Antibody Fv designs against a Planctomycetota HMA domain-containing protein

The target was an HMA domain-containing protein from a Planctomycetota bacterium, possibly just one domain of it: MSIYKLTNLESNTPKKEQEKLSSALNKLSGVTSSKLSPERKEFSLECSGTAPSFDAVKSACTGAGFQLQPQADKQPQGQQQKQK

The starting Fv, numbered sequentially along each chain, was: VH: QVQLQESGPGLVKPSETLSLTCTVSGGSISSSNYYWGWIRQPPGKGLEWIGSIYYSGSTYYNPSLKSRVTISVDTSKNQFSLKMNSMTAADTAVYYCARLIPQFIIFDKPGPNVFPDYWGQGTLVTVSS VL: QSALTQPPSVSGAPGQRVAISCTGSSANIGDGNLVHWYQQLPRTAPKLLIYGTSKRASGVPDRFSGSQSGTSASLVITGLQPEDEADYFCQSNDDSLDAAVFGTGTKVTVL

Predicted complex (target, then binder):
Amino acid sequence: MSIYKLTNLESNTPKKEQEKLSSALNKLSGVTSSKLSPERKEFSLECSGTAPSFDAVKSACTGAGFQLQPQADKQPQGQQQKQK
Amino acid sequence: QVQLQESGPGLVKPSETLSLTCTVSGGSISSSNYYWGWIRQPPGKGLEWIGSIYYSGSTYYNPSLKSRVTISVDTSKNQFSLKMNSMTAADTAVYYCARLIPQFIIFDKPGPNVFPDYWGQGTLVTVSS
Amino acid sequence: QSALTQPPSVSGAPGQRVAISCTGSSANIGDGNLVHWYQQLPRTAPKLLIYGTSKRASGVPDRFSGSQSGTSASLVITGLQPEDEADYFCQSNDDSLDAAVFGTGTKVTVL
């Protein structure tokens, strides 16, 4: 499970806009559900199989009106997380 | 592997209360990742969602049934239940319990949008005098 | 409306392509809510086939695909096989009702 950060998610962001973001994320390959933590400007994705690439996640966020913070460039995107 | 099994009476008289139990095995009902729910199908007809329950007790109900439906959870028995009052012939159906995946969780609260990923095998409930 | 509309039946010969429509409203599919699909073989419980509009459940062959546009969704079966003869239901969520809603169902017949 990877944690993603957004520059423009706030605790007072309308719930409808957060649901729009979740719907866009849930369309991504491998994603089964999404958990938003507006108080931390974060979200995480529950995945089955291969997680989506950082670029796919970024595009989904942008399409829903949110800006994904750049990842730390020390780690490749799209690597399957070890379960357990 | 998670498995769900319905149990309860197959015959209910008109005006009486239906009581069904779903036993979950191969997984915990107390998971924060799932709702648990009831869906019914009249013979030869389509599917109707009845309601969903989170293990903490939070519920969403089909508005057309809400006045006569109660869903409850017993985490100590790994079970959840359906009670439906005032049964009529129109309530004759196969009743399924299901594990439901919430599409989103915001502020640690799952929303009402769900989809079933595992179903029980179903139990026919006939309402007849 | 409390149900999604599907054609009552579709048919095709083995190897052909069939498509099943699922029509909703602005309160469900048109509000951006995702569409899921279930296959129900005779006298069995429904089984998850497609979730999140376009993702196949485990073990589902790639001849099954799903899509969504506007207030509607579609399930496409290519290379139709005799074992695909079943009832198919779409499902979404209605934001005005806070409720899951199912389609009316489509019987697929393999000729």

All structures and binding changes were computed predictions, and none was checked by measurement.

The first design combined heavy Ile101Glu with light Tyr51His. The isoleucine had grazed target Thr32 and Ser33, and the tyrosine had rested on Thr32. The pair was a predicted loss for binding, so the starting Fv remained the current lead. No reliable pose emerged to explain why.

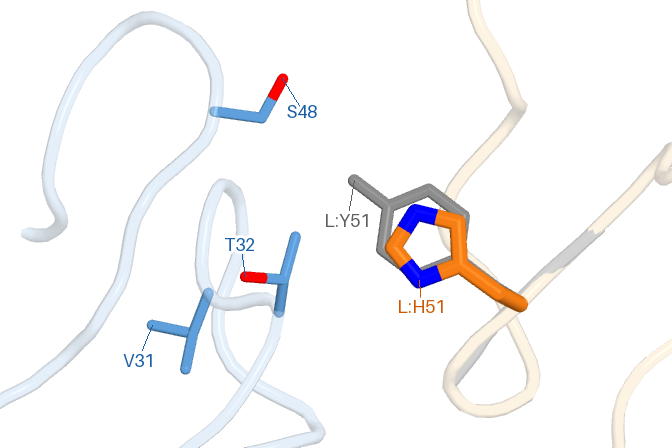
Light Tyr51His overlaid on the earlier pose near target Val31, Thr32 and Ser48, with the old side chain gray, the new one orange and the target blue. Throughout, dashed lines are the polar contacts of just the one model drawn; a bond that most other predictions lack is treated as absent in the text.

Next came heavy Ile105Phe/Asn113Lys with light Tyr51Leu/Gly52Arg. Heavy Ile105 had lain against target Lys35 and paired with the Ser34 and Leu36 backbone, while heavy Asn113 had no steady contact. Light Tyr51 had rested on target Thr32, and light Gly52 had brushed Asn26 and Lys27. The swaps made predicted binding stronger, and this became the current lead. The phenylalanine kept the Lys35 and Leu36 contacts, and the lysine formed a salt bridge to target Glu19, though near Lys16. The arginine reached Asn26 and the Thr32 backbone, while the leucine made no lasting contact. The new charge pair and a broad ring against the Lys35 side chain may both have helped.

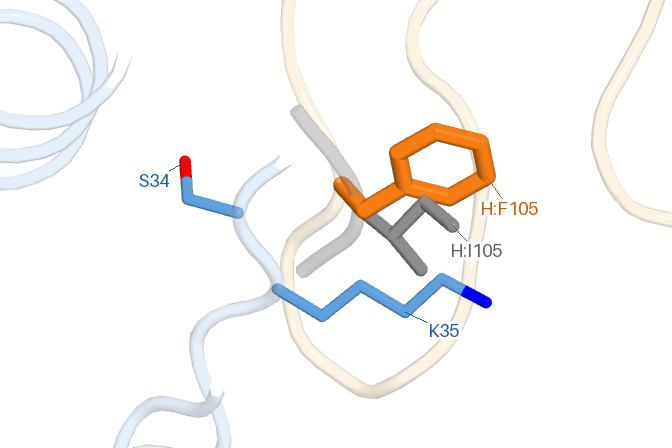
Heavy Ile105Phe beside target Ser34 and Lys35.

Heavy Asn33Ser/Ile106Tyr was tried with light Arg52Phe/Asp95Glu. In order, the old residues had hydrogen-bonded to target Lys35, packed against Gln18 and Pro38, engaged Asn26 and Thr32, and salt-bridged Lys16. The variant's predicted affinity decreased. The tyrosine gained a hydrogen bond to target Glu19, but the bonds to Lys35, Thr32 and Lys16 disappeared and the new glutamate sat near Glu19. Lost polar contacts and repulsion probably outweighed the gain.

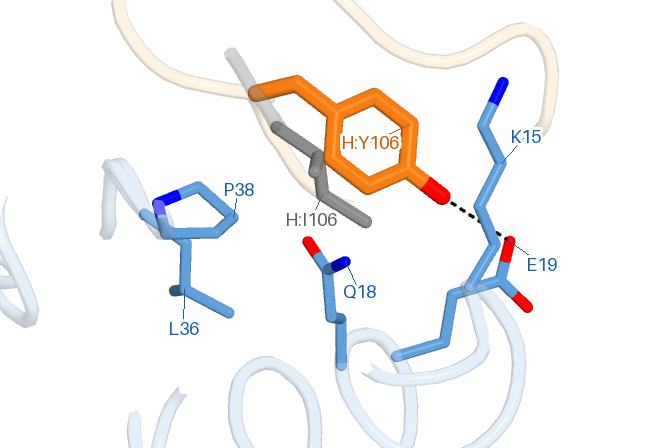
Heavy Ile106Tyr among target Lys15, Gln18, Glu19 and Pro38.

Heavy Phe104Tyr with light Leu34Thr changed a ring lying on target Glu19 and a leucine against Ser23 and Lys27. This variant was predicted to bind far more tightly than the current lead and replaced it. The tyrosine packed against and hydrogen-bonded to both target Lys15 and Glu19, while the threonine only skimmed the leucine's former partners. Light Asp31 moved its salt bridge from target Lys16 to Lys20. A hydroxyl suited to this charged helix seemed the likelier cause, although neither swap was tested alone.

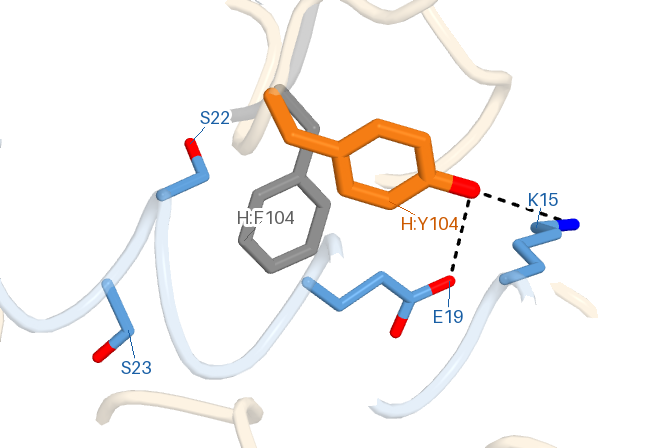
Heavy Phe104Tyr beside target Lys15, Glu19, Ser22 and Ser23.

Heavy Asn33Ile/Ile106Arg/Phe107Val came with light Asp95Glu. The asparagine had bonded to target Lys35, the isoleucine had touched Gln18 and Pro38, the phenylalanine had covered Ser11, Pro38 and Glu39, and the aspartate had paired with Lys16. With these swaps, modelled binding suffered badly. No dependable pose was found, but reduced nonpolar packing around Pro38 was one possible cause.

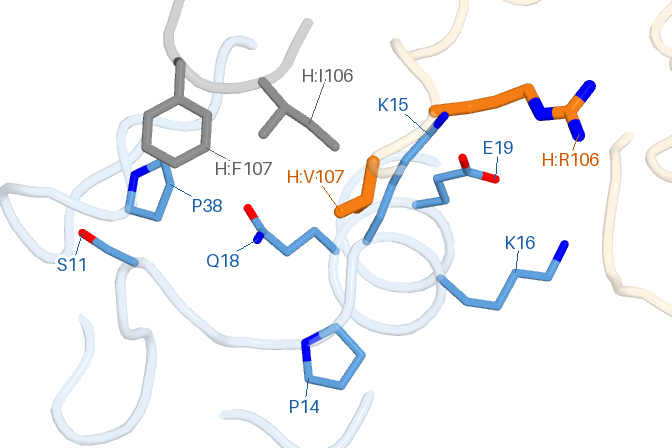
Heavy Ile106Arg/Phe107Val overlaid on the earlier pose near target Ser11, Gln18 and Pro38.

Heavy Phe105Ile with light Thr34Gln replaced the ring on target Lys35 and a marginal contact with Ser23 and Lys27. In this variant, the predicted interaction was greatly weakened. The Fv could not be placed with confidence. Isoleucine had fitted at heavy 105 in the starting design, so ring loss may not have been the whole explanation.

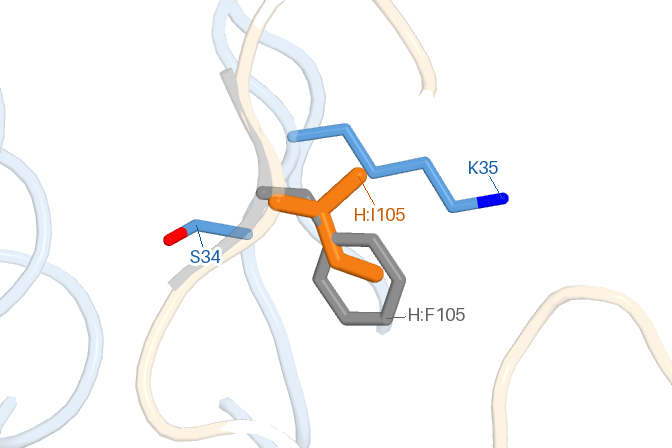
Heavy Phe105Ile beside target Ser34 and Lys35.

Heavy Phe105Leu with light Arg52Met altered the same ring and the arginine lying on target Asn26. The combination was a large predicted loss for binding. Both replacements kept their predecessors' contacts, but heavy Asn33 let go of target Lys35 and heavy Tyr104 of Lys15, suggesting an indirect cost.

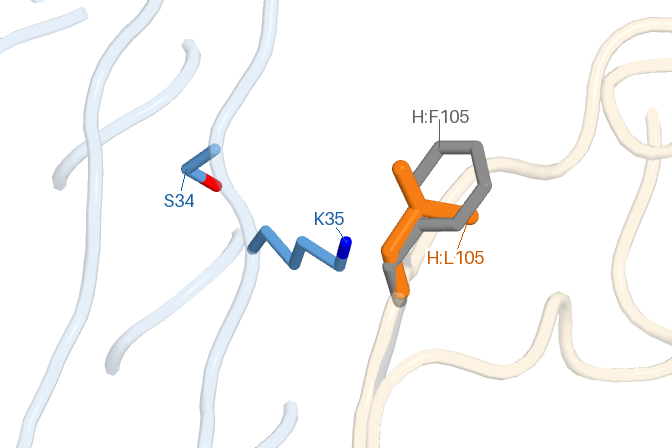
Heavy Phe105Leu beside target Ser34 and Lys35.

Heavy Phe105Leu, again at target Lys35, was then paired with light Asp98Ser, whose aspartate had only brushed target Lys15. These swaps made predicted binding weaker. The leucine held the ring's contacts, but the pose shifted and heavy Tyr104 lost its hydrogen bonds to target Lys15 and Glu19. Both leucine designs disturbed that tyrosine, hinting that heavy Phe105 helped position its neighbor.

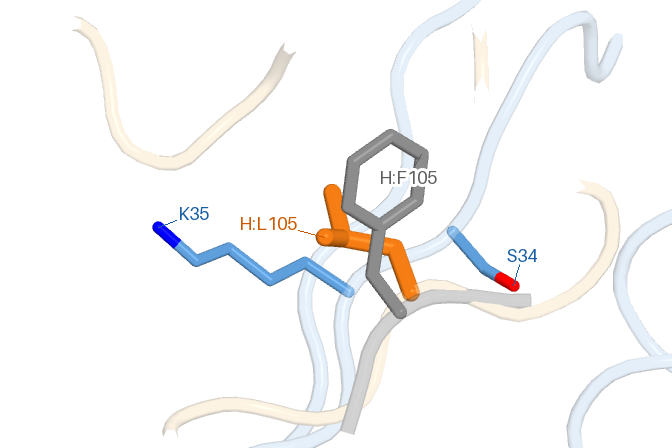
Heavy Phe105Leu with target Ser34 and Lys35.

Heavy Asp108Glu with light Asp31Asn/Asp95Phe changed three aspartates. The first had bonded to target Leu36, Ser37 and Arg40 while lying near Glu39, the second had touched Lys16 and salt-bridged Lys20, and the third had paired with Lys16 near Glu19. Computed affinity decreased sharply. There was no trustworthy pose, though removing two negative charges facing lysines plausibly contributed.

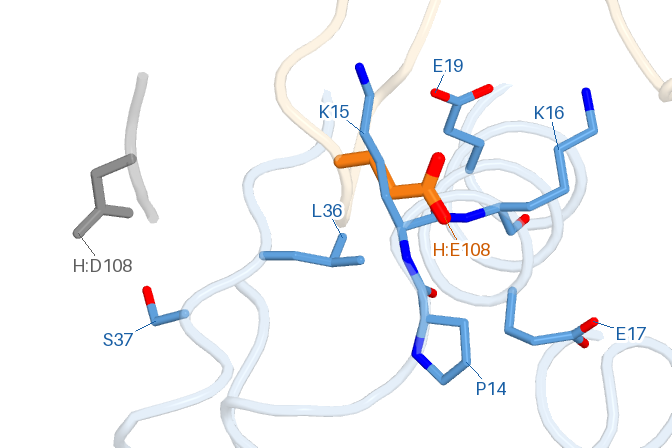
Heavy Asp108Glu overlaid on the earlier pose near target Lys15, Leu36 and Ser37.

Heavy Tyr104Ile/Phe105Ile/Phe107Asp came with light Asp98His. The tyrosine had engaged target Lys15 and Glu19, the phenylalanines had bonded to the Leu36 backbone and covered Lys35, Ser11, Pro38 and Glu39 between them, and the aspartate had grazed Lys15. This variant was predicted to bind far less tightly than the current lead. Its pose was uncertain. Losing three rings and putting an acid near Glu39 were likely liabilities.

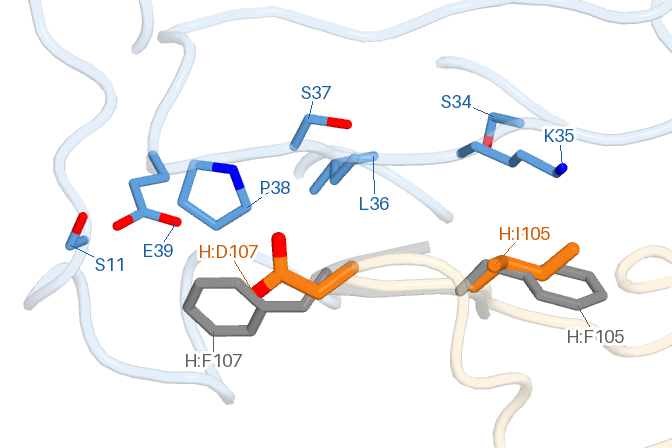
Heavy Phe105Ile/Phe107Asp beside target Lys35, Leu36, Pro38 and Glu39.

Light Gly32Asp/Thr34Leu/Arg52Gly followed. The glycine had skimmed target Glu19, Lys20 and Ser23, the threonine had brushed Ser23 and Lys27, and the arginine had lain on Asn26. Here predicted binding improved, and the design became the current lead. The aspartate salt-bridged target Lys16 despite lying against Glu19, and the restored leucine covered Ser23, Asn26 and Lys27, while light Gly52 made little contact. Heavy Pro102 and Gln103 gained hydrogen bonds, although heavy Tyr104 lost target Lys15. The added charge pair and fuller packing on the helix probably compensated for the arginine.

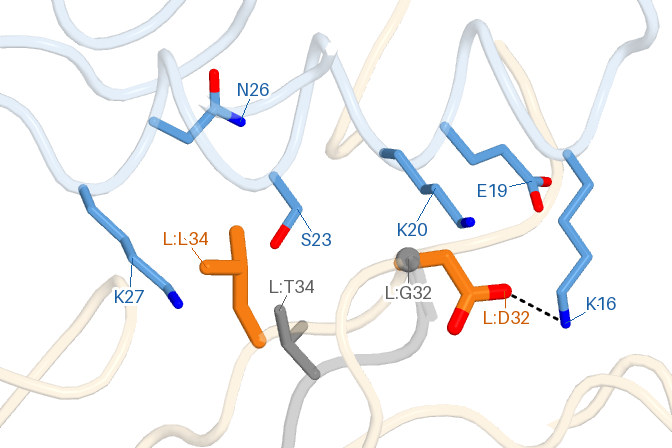
Light Gly32Asp/Thr34Leu along target Lys16, Glu19, Ser23, Asn26 and Lys27.

Heavy Pro112Gly with light Asp31Tyr replaced a proline that scarcely reached target Lys15 and an aspartate that salt-bridged Lys20 and bonded to Ser23. The modelled interaction was greatly weakened. Neither new residue held a steady contact, and light Asp32 also lost its salt bridge to target Lys16. The broken charge pairs likely mattered, perhaps along with a floppier heavy loop.

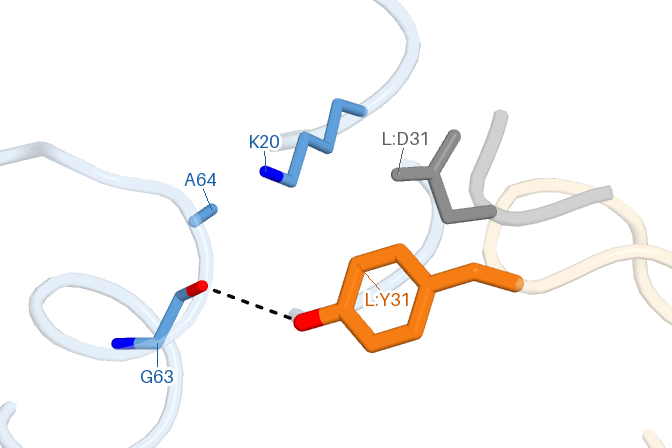
Light Asp31Tyr near target Lys20, Gly63 and Ala64.

Heavy Pro102Ile/Phe107Tyr was joined by light Leu51Gly. The proline's backbone had bonded to target Ser33, the phenylalanine had met Leu36 and Glu39, and the leucine had grazed Thr32. Together they were a large predicted loss for binding. Without a credible pose, the cause stayed unresolved.

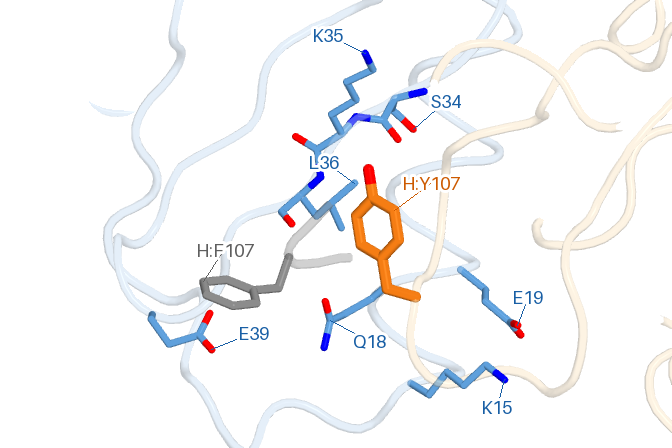
Heavy Phe107Tyr overlaid on the earlier pose near target Lys35, Leu36 and Glu39.

Heavy Pro102Thr/Ile106Arg was combined with light Asn33Asp/Leu34Phe. The proline and asparagine had made backbone hydrogen bonds to target Ser33 and Ser23 respectively, the isoleucine had touched Gln18 and Pro38, and the leucine had covered Ser23, Asn26 and Lys27. The swaps made predicted binding much weaker. No clear pose resulted, but larger residues may have crowded the two aliphatic packing sites.

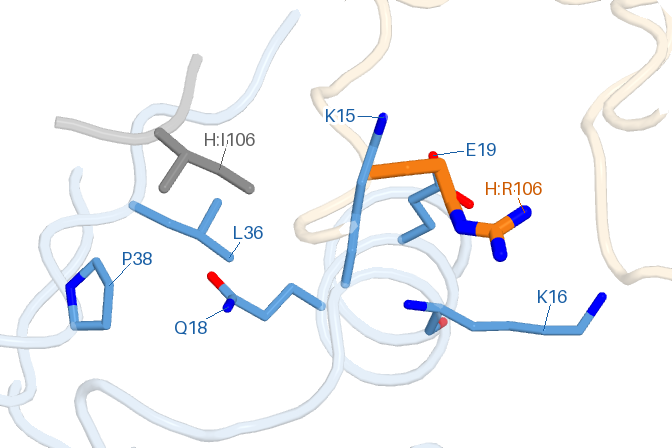
Heavy Ile106Arg overlaid on the earlier pose near target Lys15, Gln18 and Pro38.

Heavy Pro102Leu/Pro112Glu came with light Asp32Leu/Asp95Thr. The prolines had respectively bonded to target Ser33 and brushed Lys15, and both aspartates had paired with Lys16 near Glu19. Predicted affinity decreased steeply. Heavy Leu102 kept the backbone bond, and heavy Glu112 salt-bridged target Lys15, though close to Glu19. Light Leu32 packed against the helix, and light Thr95 had no steady partner. Losing both acids at Lys16 seemed the likeliest cost.

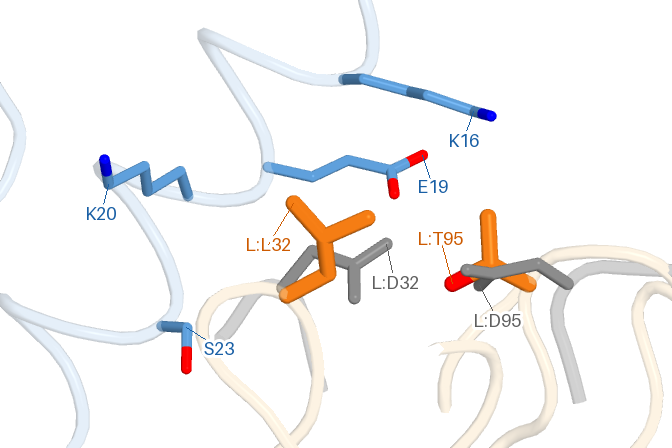
Light Asp32Leu/Asp95Thr near target Lys16, Glu19, Lys20 and Ser23.

Heavy Asn33Thr was tried with light Asn33Val/Leu34Phe/Lys55Glu. The asparagines had bonded to target Lys35 and Ser23 respectively, the leucine had covered Ser23, Asn26 and Lys27, and the lysine had bonded to the backbone of Asn26, Leu28 and Val31. Computed binding suffered severely. The pose was unreliable, but glutamate's inability to donate the lysine's hydrogen bonds offered one explanation.

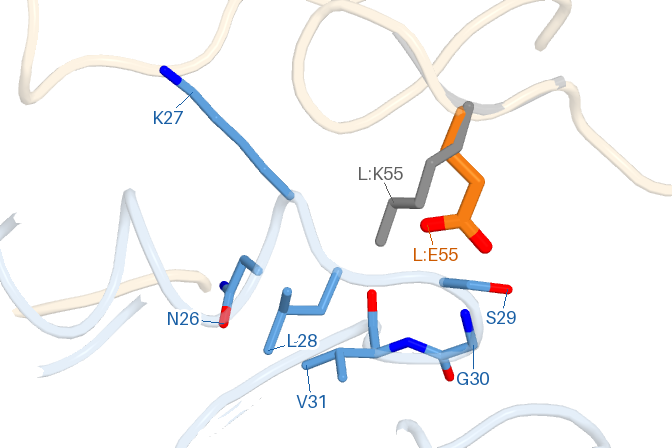
Light Lys55Glu overlaid on the earlier pose beside target Asn26 through Val31.

Heavy Tyr104Ile/Phe107Tyr was paired with light Asp32Gly/Asp95Ser. The old tyrosine had engaged target Glu19 and Ser22, the phenylalanine Leu36 and Glu39, and both aspartates Lys16. This variant was expected to bind far less tightly than the current lead. It settled into no convincing pose, possibly because the side chains bonding to Glu19 and Lys16 were removed together.

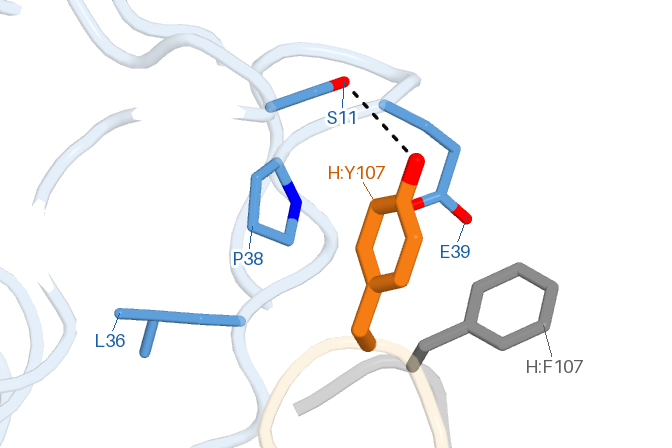
Heavy Phe107Tyr near target Ser11, Leu36, Pro38 and Glu39.

Heavy Ile106Phe/Lys113Arg came with light Asp32Tyr. The isoleucine had rested on target Gln18 and Pro38, while the lysine and aspartate had salt-bridged Glu19 and Lys16 respectively. The predicted interaction was greatly weakened. New contacts could not be assigned reliably, though added bulk and a missing acid could both have hurt.

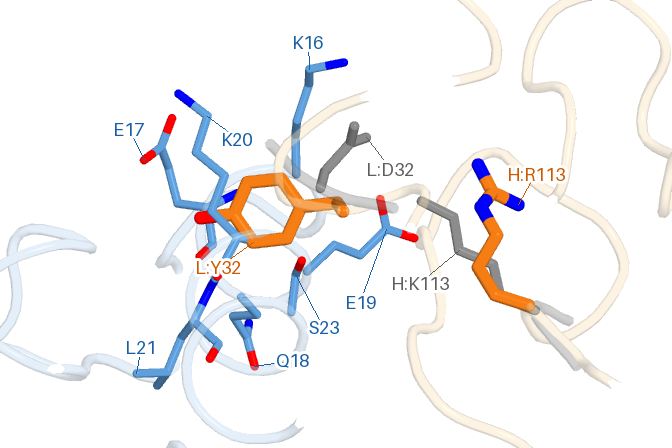
Light Asp32Tyr and heavy Lys113Arg overlaid on the earlier pose near target Lys16, Glu19 and Lys20.

The best design overall came from the light Gly32Asp/Thr34Leu/Arg52Gly step and was predicted to bind far better than the start. Its net swaps were heavy Phe104Tyr/Ile105Phe/Asn113Lys and light Gly32Asp/Tyr51Leu, giving: VH: QVQLQESGPGLVKPSETLSLTCTVSGGSISSSNYYWGWIRQPPGKGLEWIGSIYYSGSTYYNPSLKSRVTISVDTSKNQFSLKMNSMTAADTAVYYCARLIPQYFIFDKPGPKVFPDYWGQGTLVTVSS VL: QSALTQPPSVSGAPGQRVAISCTGSSANIGDDNLVHWYQQLPRTAPKLLILGTSKRASGVPDRFSGSQSGTSASLVITGLQPEDEADYFCQSNDDSLDAAVFGTGTKVTVL

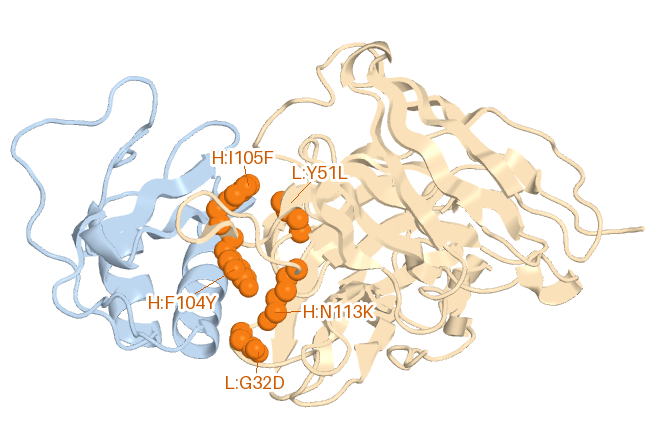
The final complex, with the target pale blue, the binder pale orange and side chains differing from the start as orange spheres.

The predictions favored a heavy CDR3 loop whose backbone, at 103, 105 and 107, paired with the target strand at Ser34 and Leu36. Its preferred side chains were Tyr104 and Lys113 at target Glu19, Phe105 over Lys35, Ile106 against Gln18 and Pro38, and Phe107 on Glu39. On the light chain, they favored aspartates at 31, 32 and 95 facing target Lys20 and Lys16, Leu34 against the helix, and Lys55 donating hydrogen bonds to the target backbone at the helix end. Light 52 needed no large side chain when light Leu34 was present.

The predictions disfavored designs that stripped those acids, made heavy 104, 105 or 107 nonaromatic, enlarged heavy 106, put phenylalanine at light 34, or reversed the charge at light 55. Every design carried several swaps, so these preferences for single positions remained inferences.